A methionine on one of the target's helices lies at the meeting point of two aromatic rings, one from each of the first two helices of the starting binder. The target is a Tsi6 domain-containing protein, and the binder is a 67-residue minibinder.

Target sequence: MTNDTALDYVDRALRLAQKRHHHIKYNVIGGETLEPMYNSIVQQLIYLHNVITGEEKDKSRIHKMTMGMYAAKEFDVMDPIFADRIGSAVYIADQIGGGLKVQLPHQENPDSYQQRQEKLRSEFPDDFDV

Starting binder sequence: MRKLTPEEIRRLRRELLFERLARIIRDLEAAGSAEANDPFIYADLLEEVERNPDSDNATILARVRAQ

Predicted complex (target, then binder):
């Protein structure tokens, strides 16, 4: 847990996004309306993954990311664990885009991070360790 | 005739926005356009629809492509 890297945060968010995208695509009546939004989140997380690994050389497109806005508008109440995973990835992405040395969520505020993760694990056991 | 609450109007507008964006993306997919796989196509379309809500989908897409 304390050894989590930037990629660990992004990959955890990506796995949950893929689970949500699969669910909306195959298990929700009328899901075709929202499927492209979930797919956009998946693709943004893949892009971010590739920026961090160096496979994507053009990191200037980080400023075009919208998944933080989706988290605030669509998921904050309805899907809090997904909002948390996206928020952590966006926190990392914003620092990369700003040319900063990346500080990870558990490093910035360890006690607050731990309390939030304990709550999420309790409330969303099936999604916490996707 | 019953008036919609402000919250109901906001919900309806959001649902229509998502339906419109899904239609544009579905048309790109059906045409085999590589744009459907661009990580940022959805965000660019959303921004353009919000700027020009009364423009038709073909105009919206053309403006995104011109960027």
């Amino acid at each position: 847990m304390t050894n989590d890297t930037a990629l660990d945060y992004v990959d955890r968010a990506l796995r949950l996004a893929q689970k949500r995208h699969h669910h909306i695509k195959y298990n929700v009546i009328g899901g075709e309306t929202l499927e492209p939004m979930y797919n956009s989140i998946v693709q943004q997380l893949i892009y971010l993954h590739n920026v961090i690994t160096g496979e994507e050389k053009d990191k200037s497109r980080i400023h075009k990311m919208t998944m933080g806005m989706y988290a605030a508008k669509e998921f904050d109440v309805m899907d809090p664990i997904f909002a948390d995973r996206i928020g952590s990835a966006v926190y990392i992405a914003d620092q990369i885009g700003g040319g900063l040395k990346v500080q990870l969520p558990h490093q910035e505020n360890p006690d607050s991070y731990q309390q939030r993760q304990e709550k999420l694990r309790s409330e969303f056991p099936d999604d916490f360790d996707v | 005739m019953r008036k919609l609450t402000p919250e109901e109007i906001r919900r309806l507008r959001r649902e229509l926005l998502f339906e419109r964006l899904a239609r544009i993306i579905r048309d790109l997919e059906a045409a085999g356009s590589a744009e459907a796989n661009d990580p940022f196509i959805y965000a660019d379309l959303l921004e353009e629809v919000e700027r020009n809500p009364d423009s038709d989908n073909a105009t919206i897409l053309a403006r995104v492509r011109a960027q």

That methionine is Met37. The binder's first helix also meets target Thr33, Leu34, Pro36 and Glu74, while the following loop and second helix reach Tyr47, Arg61, Lys64 and Tyr70. Every structure here, and every gain, loss or tie, is computed rather than measured. Each variant is built on, and compared with, the best design so far, called the current lead.

Problem: How would lysine in place of Arg2, with glutamine in place of Leu46, change the binder's engagement with the target?

Solution: It greatly strengthens predicted engagement, and both substitutions enter the current lead. Position 2, in a loop, has no lasting target contact either way. On the second helix, Leu46 only grazes target Met69 and Tyr70, whereas Gln46 hydrogen-bonds to Tyr70. That bond is a plausible cause, though the paired substitutions leave the credit uncertain.

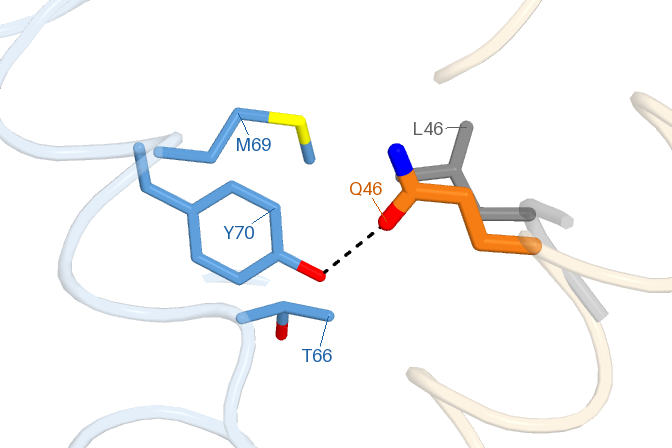
Glutamine (orange, new) in place of Leu46 (gray, old), with target Thr66, Met69 and Tyr70 in blue. Each close-up shows one of several predicted models, with close polar atoms joined by dashes; the text counts only contacts that most of the models share.

Problem: Is the variant with leucine in place of Arg14 and methionine in place of Phe40 a stronger binder?

Solution: No, it is predicted to be much weaker. On the first helix, Leu14 rests against target Leu34, Met37 and Glu74 but cannot keep arginine's salt bridge to Glu74. In the loop, Met40 retains most of the ring's neighbors but loses target Gln44. The binder also shifts, rearranging contacts along its first helix, so neither substitution can be singled out.

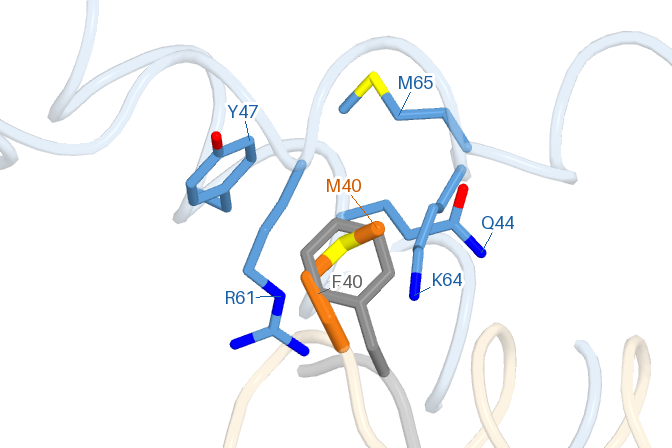
Methionine in place of Phe40, with target Gln44, Tyr47, Arg61, Lys64 and Met65.

Problem: Would serine in place of Ala22 tighten or loosen the grip on the target?

Solution: Neither, likely: the predicted grip is about the same, and the current lead keeps alanine. Ala22, on the first helix, nestles against target Thr33 and Pro36. Serine keeps Thr33 and exchanges Pro36 for a hydrogen bond to the backbone of target Glu32, apparently an even trade.

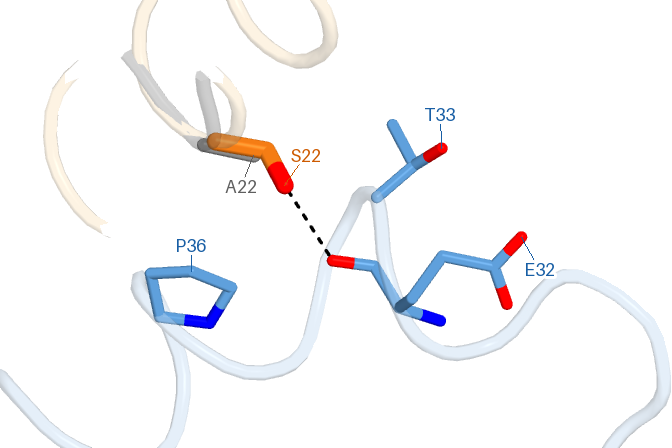
Serine in place of Ala22, with target Glu32, Thr33 and Pro36.

Problem: Would isoleucine in place of Ala22, with glycine in place of Pro39, be a step forward or backward?

Solution: A long step backward in predicted binding. The current lead sets Ala22 against target Thr33 and Pro36, and the loop's Pro39 against target Gln43. The variant has no reliable placement, so its contacts cannot be read. Isoleucine could crowd the helix, or glycine could slacken the loop.

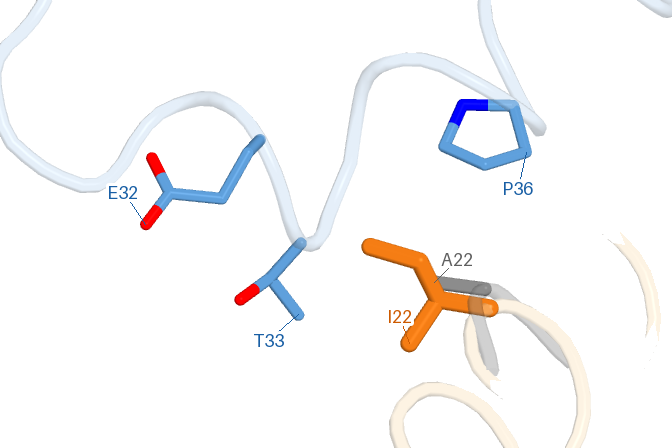
Isoleucine in place of Ala22, with target Glu32, Thr33 and Pro36.

Problem: How would asparagine in place of Glu19 change engagement?

Solution: It weakens predicted engagement. Glu19, on the first helix, lies against target Thr33. The shorter asparagine hydrogen-bonds to that threonine, but binder Phe18 loses touch with target Met37. The new bond may not repay the loss of nonpolar packing next door.

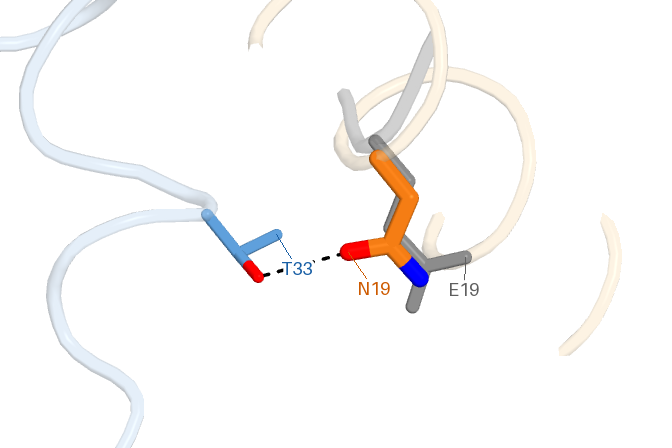
Asparagine in place of Glu19, with target Thr33.

Problem: Is the variant with valine in place of Arg26 and glutamate in place of Asp44 a stronger binder?

Solution: No, it is modelled as weaker. On the first helix, Arg26 brushes target Glu32, while valine makes no lasting contact. On the second, Glu44 preserves the salt bridge to target Lys64, but binder Phe40 loses target Gln44. The longer acid may disturb that ring, although removing the arginine could also be responsible.

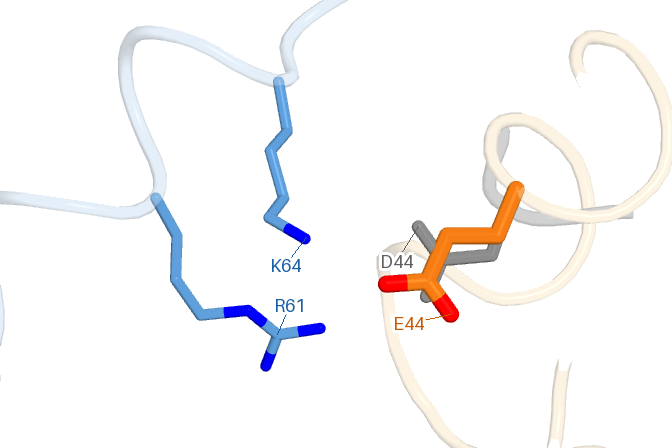
Glutamate in place of Asp44, with target Arg61 and Lys64.

Problem: Would tyrosine in place of Ala22 tighten or loosen the grip?

Solution: Loosen it, the prediction says. Tyrosine keeps alanine's contacts with target Thr33 and Pro36 and adds Glu32, but binder Glu19 comes away from Thr33. The ring probably takes up room the helix needs to sit close.

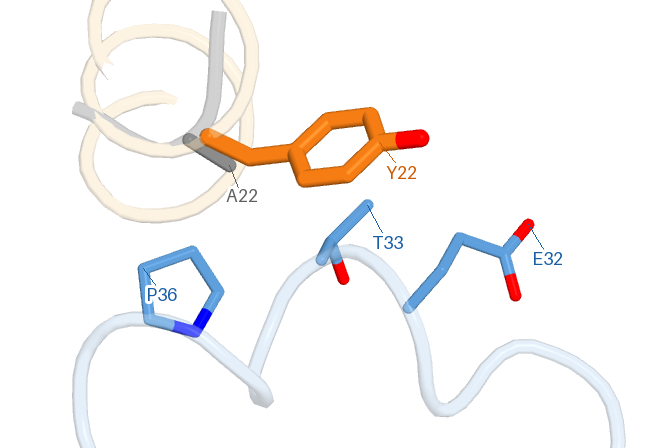
Tyrosine in place of Ala22, with target Glu32, Thr33 and Pro36.

Problem: Would serine in place of Phe18, with leucine in place of Gln46, be a step forward or backward?

Solution: Backward, with far worse predicted binding. Phe18, on the first helix, covers target Leu34, Met37 and Glu74, whereas serine reaches only Thr33. Leu46 cannot hydrogen-bond to target Tyr70, and binder Ile25 leaves target Pro36. Both helices lose contacts, and the cost cannot be divided between the substitutions.

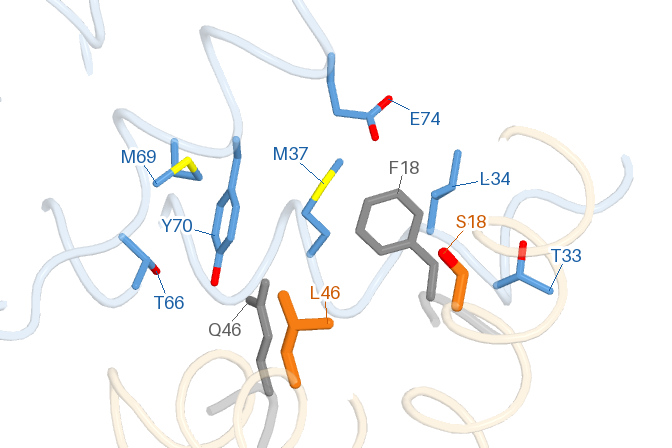
Serine in place of Phe18 and leucine in place of Gln46, with target Thr33, Leu34, Met37, Thr66, Met69, Tyr70 and Glu74.

Problem: How would tyrosine in place of Phe18 change engagement?

Solution: It strengthens predicted engagement, and Tyr18 joins the current lead. The ring still covers target Leu34, Met37 and Glu74, and its added hydroxyl allows a hydrogen bond to Glu74. Binder Arg14 also gains contact with target Lys73. Tyrosine seems to suit a patch where nonpolar side chains border an acid, because it can serve both.

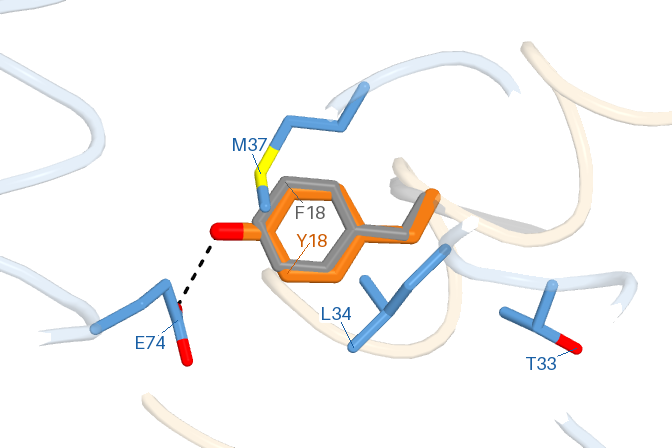
Tyrosine in place of Phe18, with target Thr33, Leu34, Met37 and Glu74.

Problem: Is the variant with valine in place of Tyr18 and phenylalanine in place of Arg26 a stronger binder?

Solution: No, it is expected to be far weaker. Valine touches only target Thr33, giving up all of tyrosine's packing and its bond to Glu74. Phe26 leans on target Glu32 and Pro36 but loses the hydrogen bond that Arg26 makes to the Glu32 backbone in the current lead. Either loss may matter, though the result echoes the earlier variant with a small residue at 18.

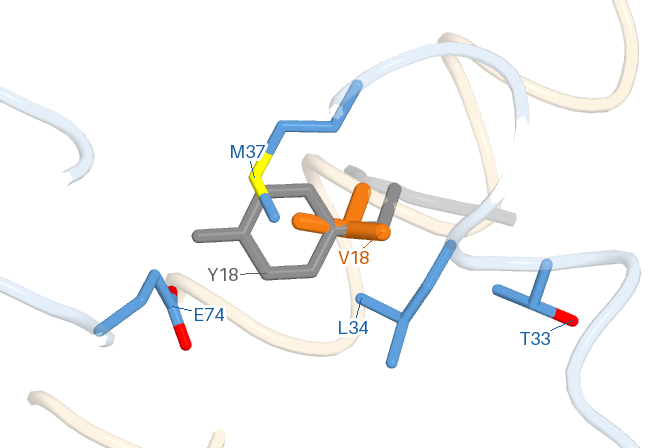
Valine in place of Tyr18, with target Thr33, Leu34, Met37 and Glu74.

Problem: Would valine in place of Glu19, with arginine in place of Pro39, tighten or loosen the grip?

Solution: Loosen it greatly, as modelled. Valine scarcely reaches target Thr33. Arg39 keeps proline's contacts with target Gln43 and Tyr47, adds Ile46 and hydrogen-bonds to Gln43. However, binder Ala43 leaves target Thr66 and the salt bridges change partners: target Arg61 passes from binder Asp38 to Asp44, and target Lys64 from binder Asp44 to Glu47. Proline may help hold this region in register, but valine's share is unknown.

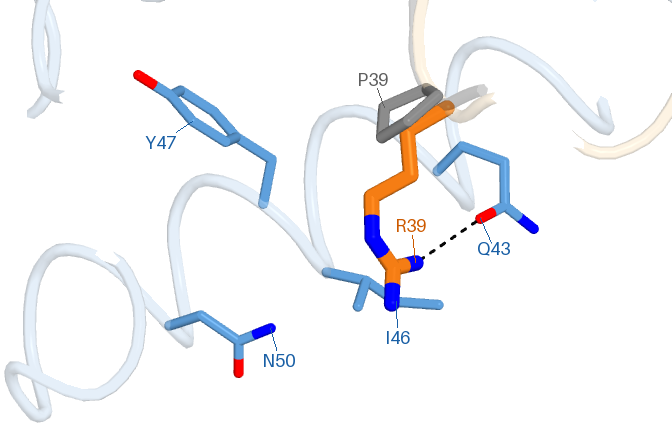
Arginine in place of Pro39, with target Gln43, Ile46, Tyr47 and Asn50.

Problem: Would histidine in place of both Glu19 and Tyr42 be a step forward or backward?

Solution: Far backward, by prediction. His19 only skims target Thr33. On the second helix, His42 keeps tyrosine's contacts with target Pro36, Met37 and Tyr70 and hydrogen-bonds to Tyr70, but loses Ser40. The binder's loop gains hydrogen bonds, yet Tyr18 and Gln46 lose theirs, and Pro39 leaves target Tyr47. The new bonds apparently fail to compensate, whichever histidine is responsible.

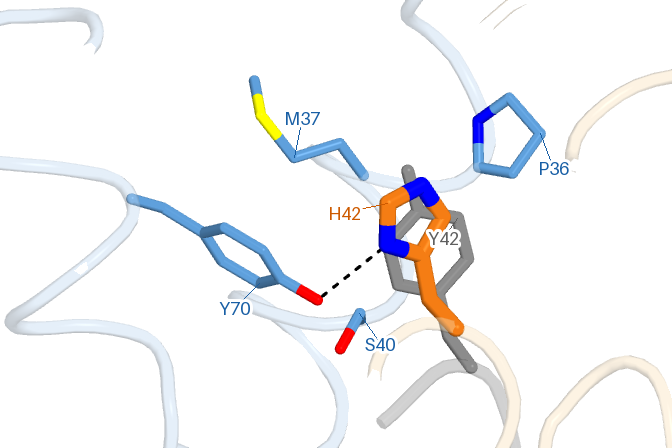
Histidine in place of Tyr42, with target Pro36, Met37, Ser40 and Tyr70.

Problem: How would aspartate in place of Ala43 change engagement?

Solution: It weakens predicted engagement. Ala43, on the second helix, sits against target Thr66. Aspartate instead touches target Gly68 and hydrogen-bonds to Gln44. The binder's loop gains contacts, while its Arg14 loses target Lys73. The contacts give no clear explanation, though confining a charge in so close a space may be costly.

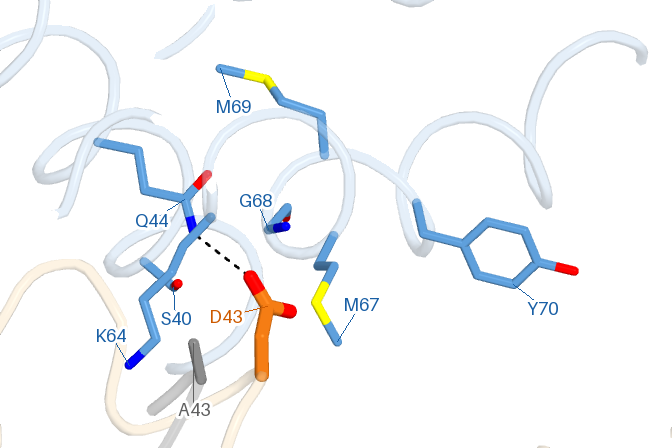
Aspartate in place of Ala43, with target Ser40, Gln44, Lys64, Met67, Gly68, Met69 and Tyr70.

Problem: Is the variant with isoleucine in place of Ala22, on its own, a stronger binder?

Solution: No, it is computed to be much weaker, so isoleucine does harm even with Pro39 intact. It keeps target Pro36 but trades Thr33 for Glu32. Since the larger tyrosine costs less, size is not the whole story. Branching next to the backbone may fit especially badly here.

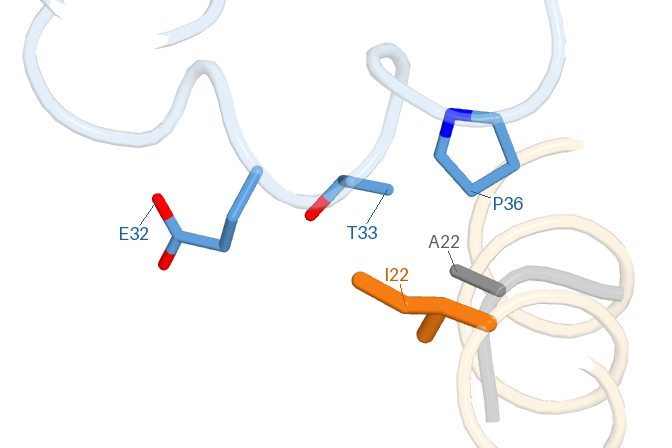
Isoleucine in place of Ala22, with target Glu32, Thr33 and Pro36.

Problem: Would glutamine in place of Arg11, with histidine in place of Tyr42, tighten or loosen the grip?

Solution: The predicted grip loosens sharply. On the first helix, Gln11 gives up arginine's salt bridge to target Glu74. His42 again loses target Ser40 and bonds to Tyr70, and the binder's loop again gains hydrogen bonds while Gln46 loses its bond and Pro39 leaves target Tyr47. The repetition suggests histidine drives this rearrangement, though it is never tested alone.

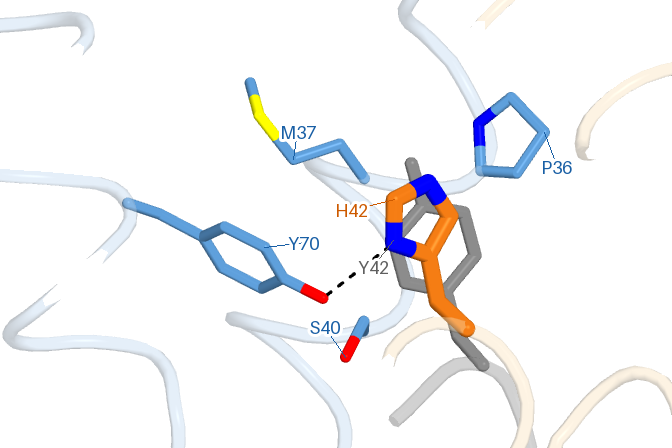
Histidine in place of Tyr42, with target Pro36, Met37, Ser40 and Tyr70.

Problem: Would glutamine in place of Phe40 be a step forward or backward?

Solution: Backward, with a large drop in predicted binding. Phe40 fits among target Gln44, Tyr47, Arg61, Lys64 and Met65. Glutamine keeps only Arg61, and binder Asp44 loses its salt bridge to Lys64. A broad, nonpolar ring seems to suit this pocket, lined partly by the hydrocarbon stems of charged side chains.

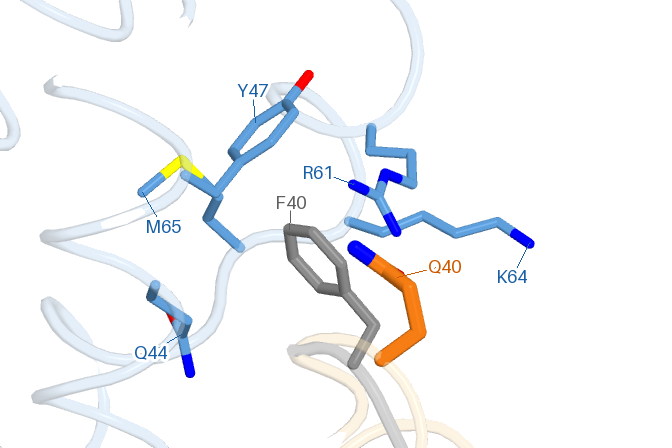
Glutamine in place of Phe40, with target Gln44, Tyr47, Arg61, Lys64 and Met65.

The best design overall carries Lys2, Tyr18 and Gln46. Its interface is confidently modelled, and its predicted binding is far better than that of the start.

Final binder sequence: MKKLTPEEIRRLRRELLYERLARIIRDLEAAGSAEANDPFIYADLQEEVERNPDSDNATILARVRAQ

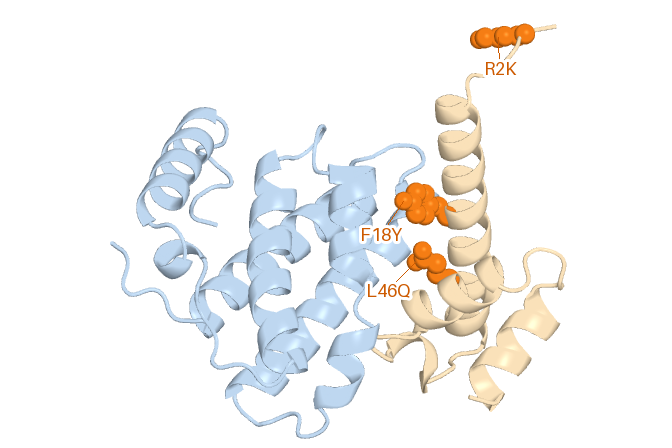
The whole final complex, with the target pale blue, the binder pale orange and side chains that differ from the start as orange spheres.

For this target, the predictions favor aromatic rings at three binder positions: tyrosine at 18 to cover target Leu34 and Met37 and bond to Glu74, phenylalanine at 40 beside target Tyr47 and Met65, and, on less direct evidence, tyrosine at 42 over target Pro36 and Met37. They favor alanine or serine at 22, alanine at 43 and glutamate at 19.

Support for the rest comes from paired substitutions or contacts alone: proline at 39, glutamine at 46 for target Tyr70, arginines at 11 and 14 for target Glu74, arginine at 26 for the target's Glu32 backbone, and aspartates at 38 and 44 for target Arg61 and Lys64.

The predictions disfavor shrinking the rings, crowding position 22, putting an acid at 43, and adding hydrogen bonds at the expense of existing packing.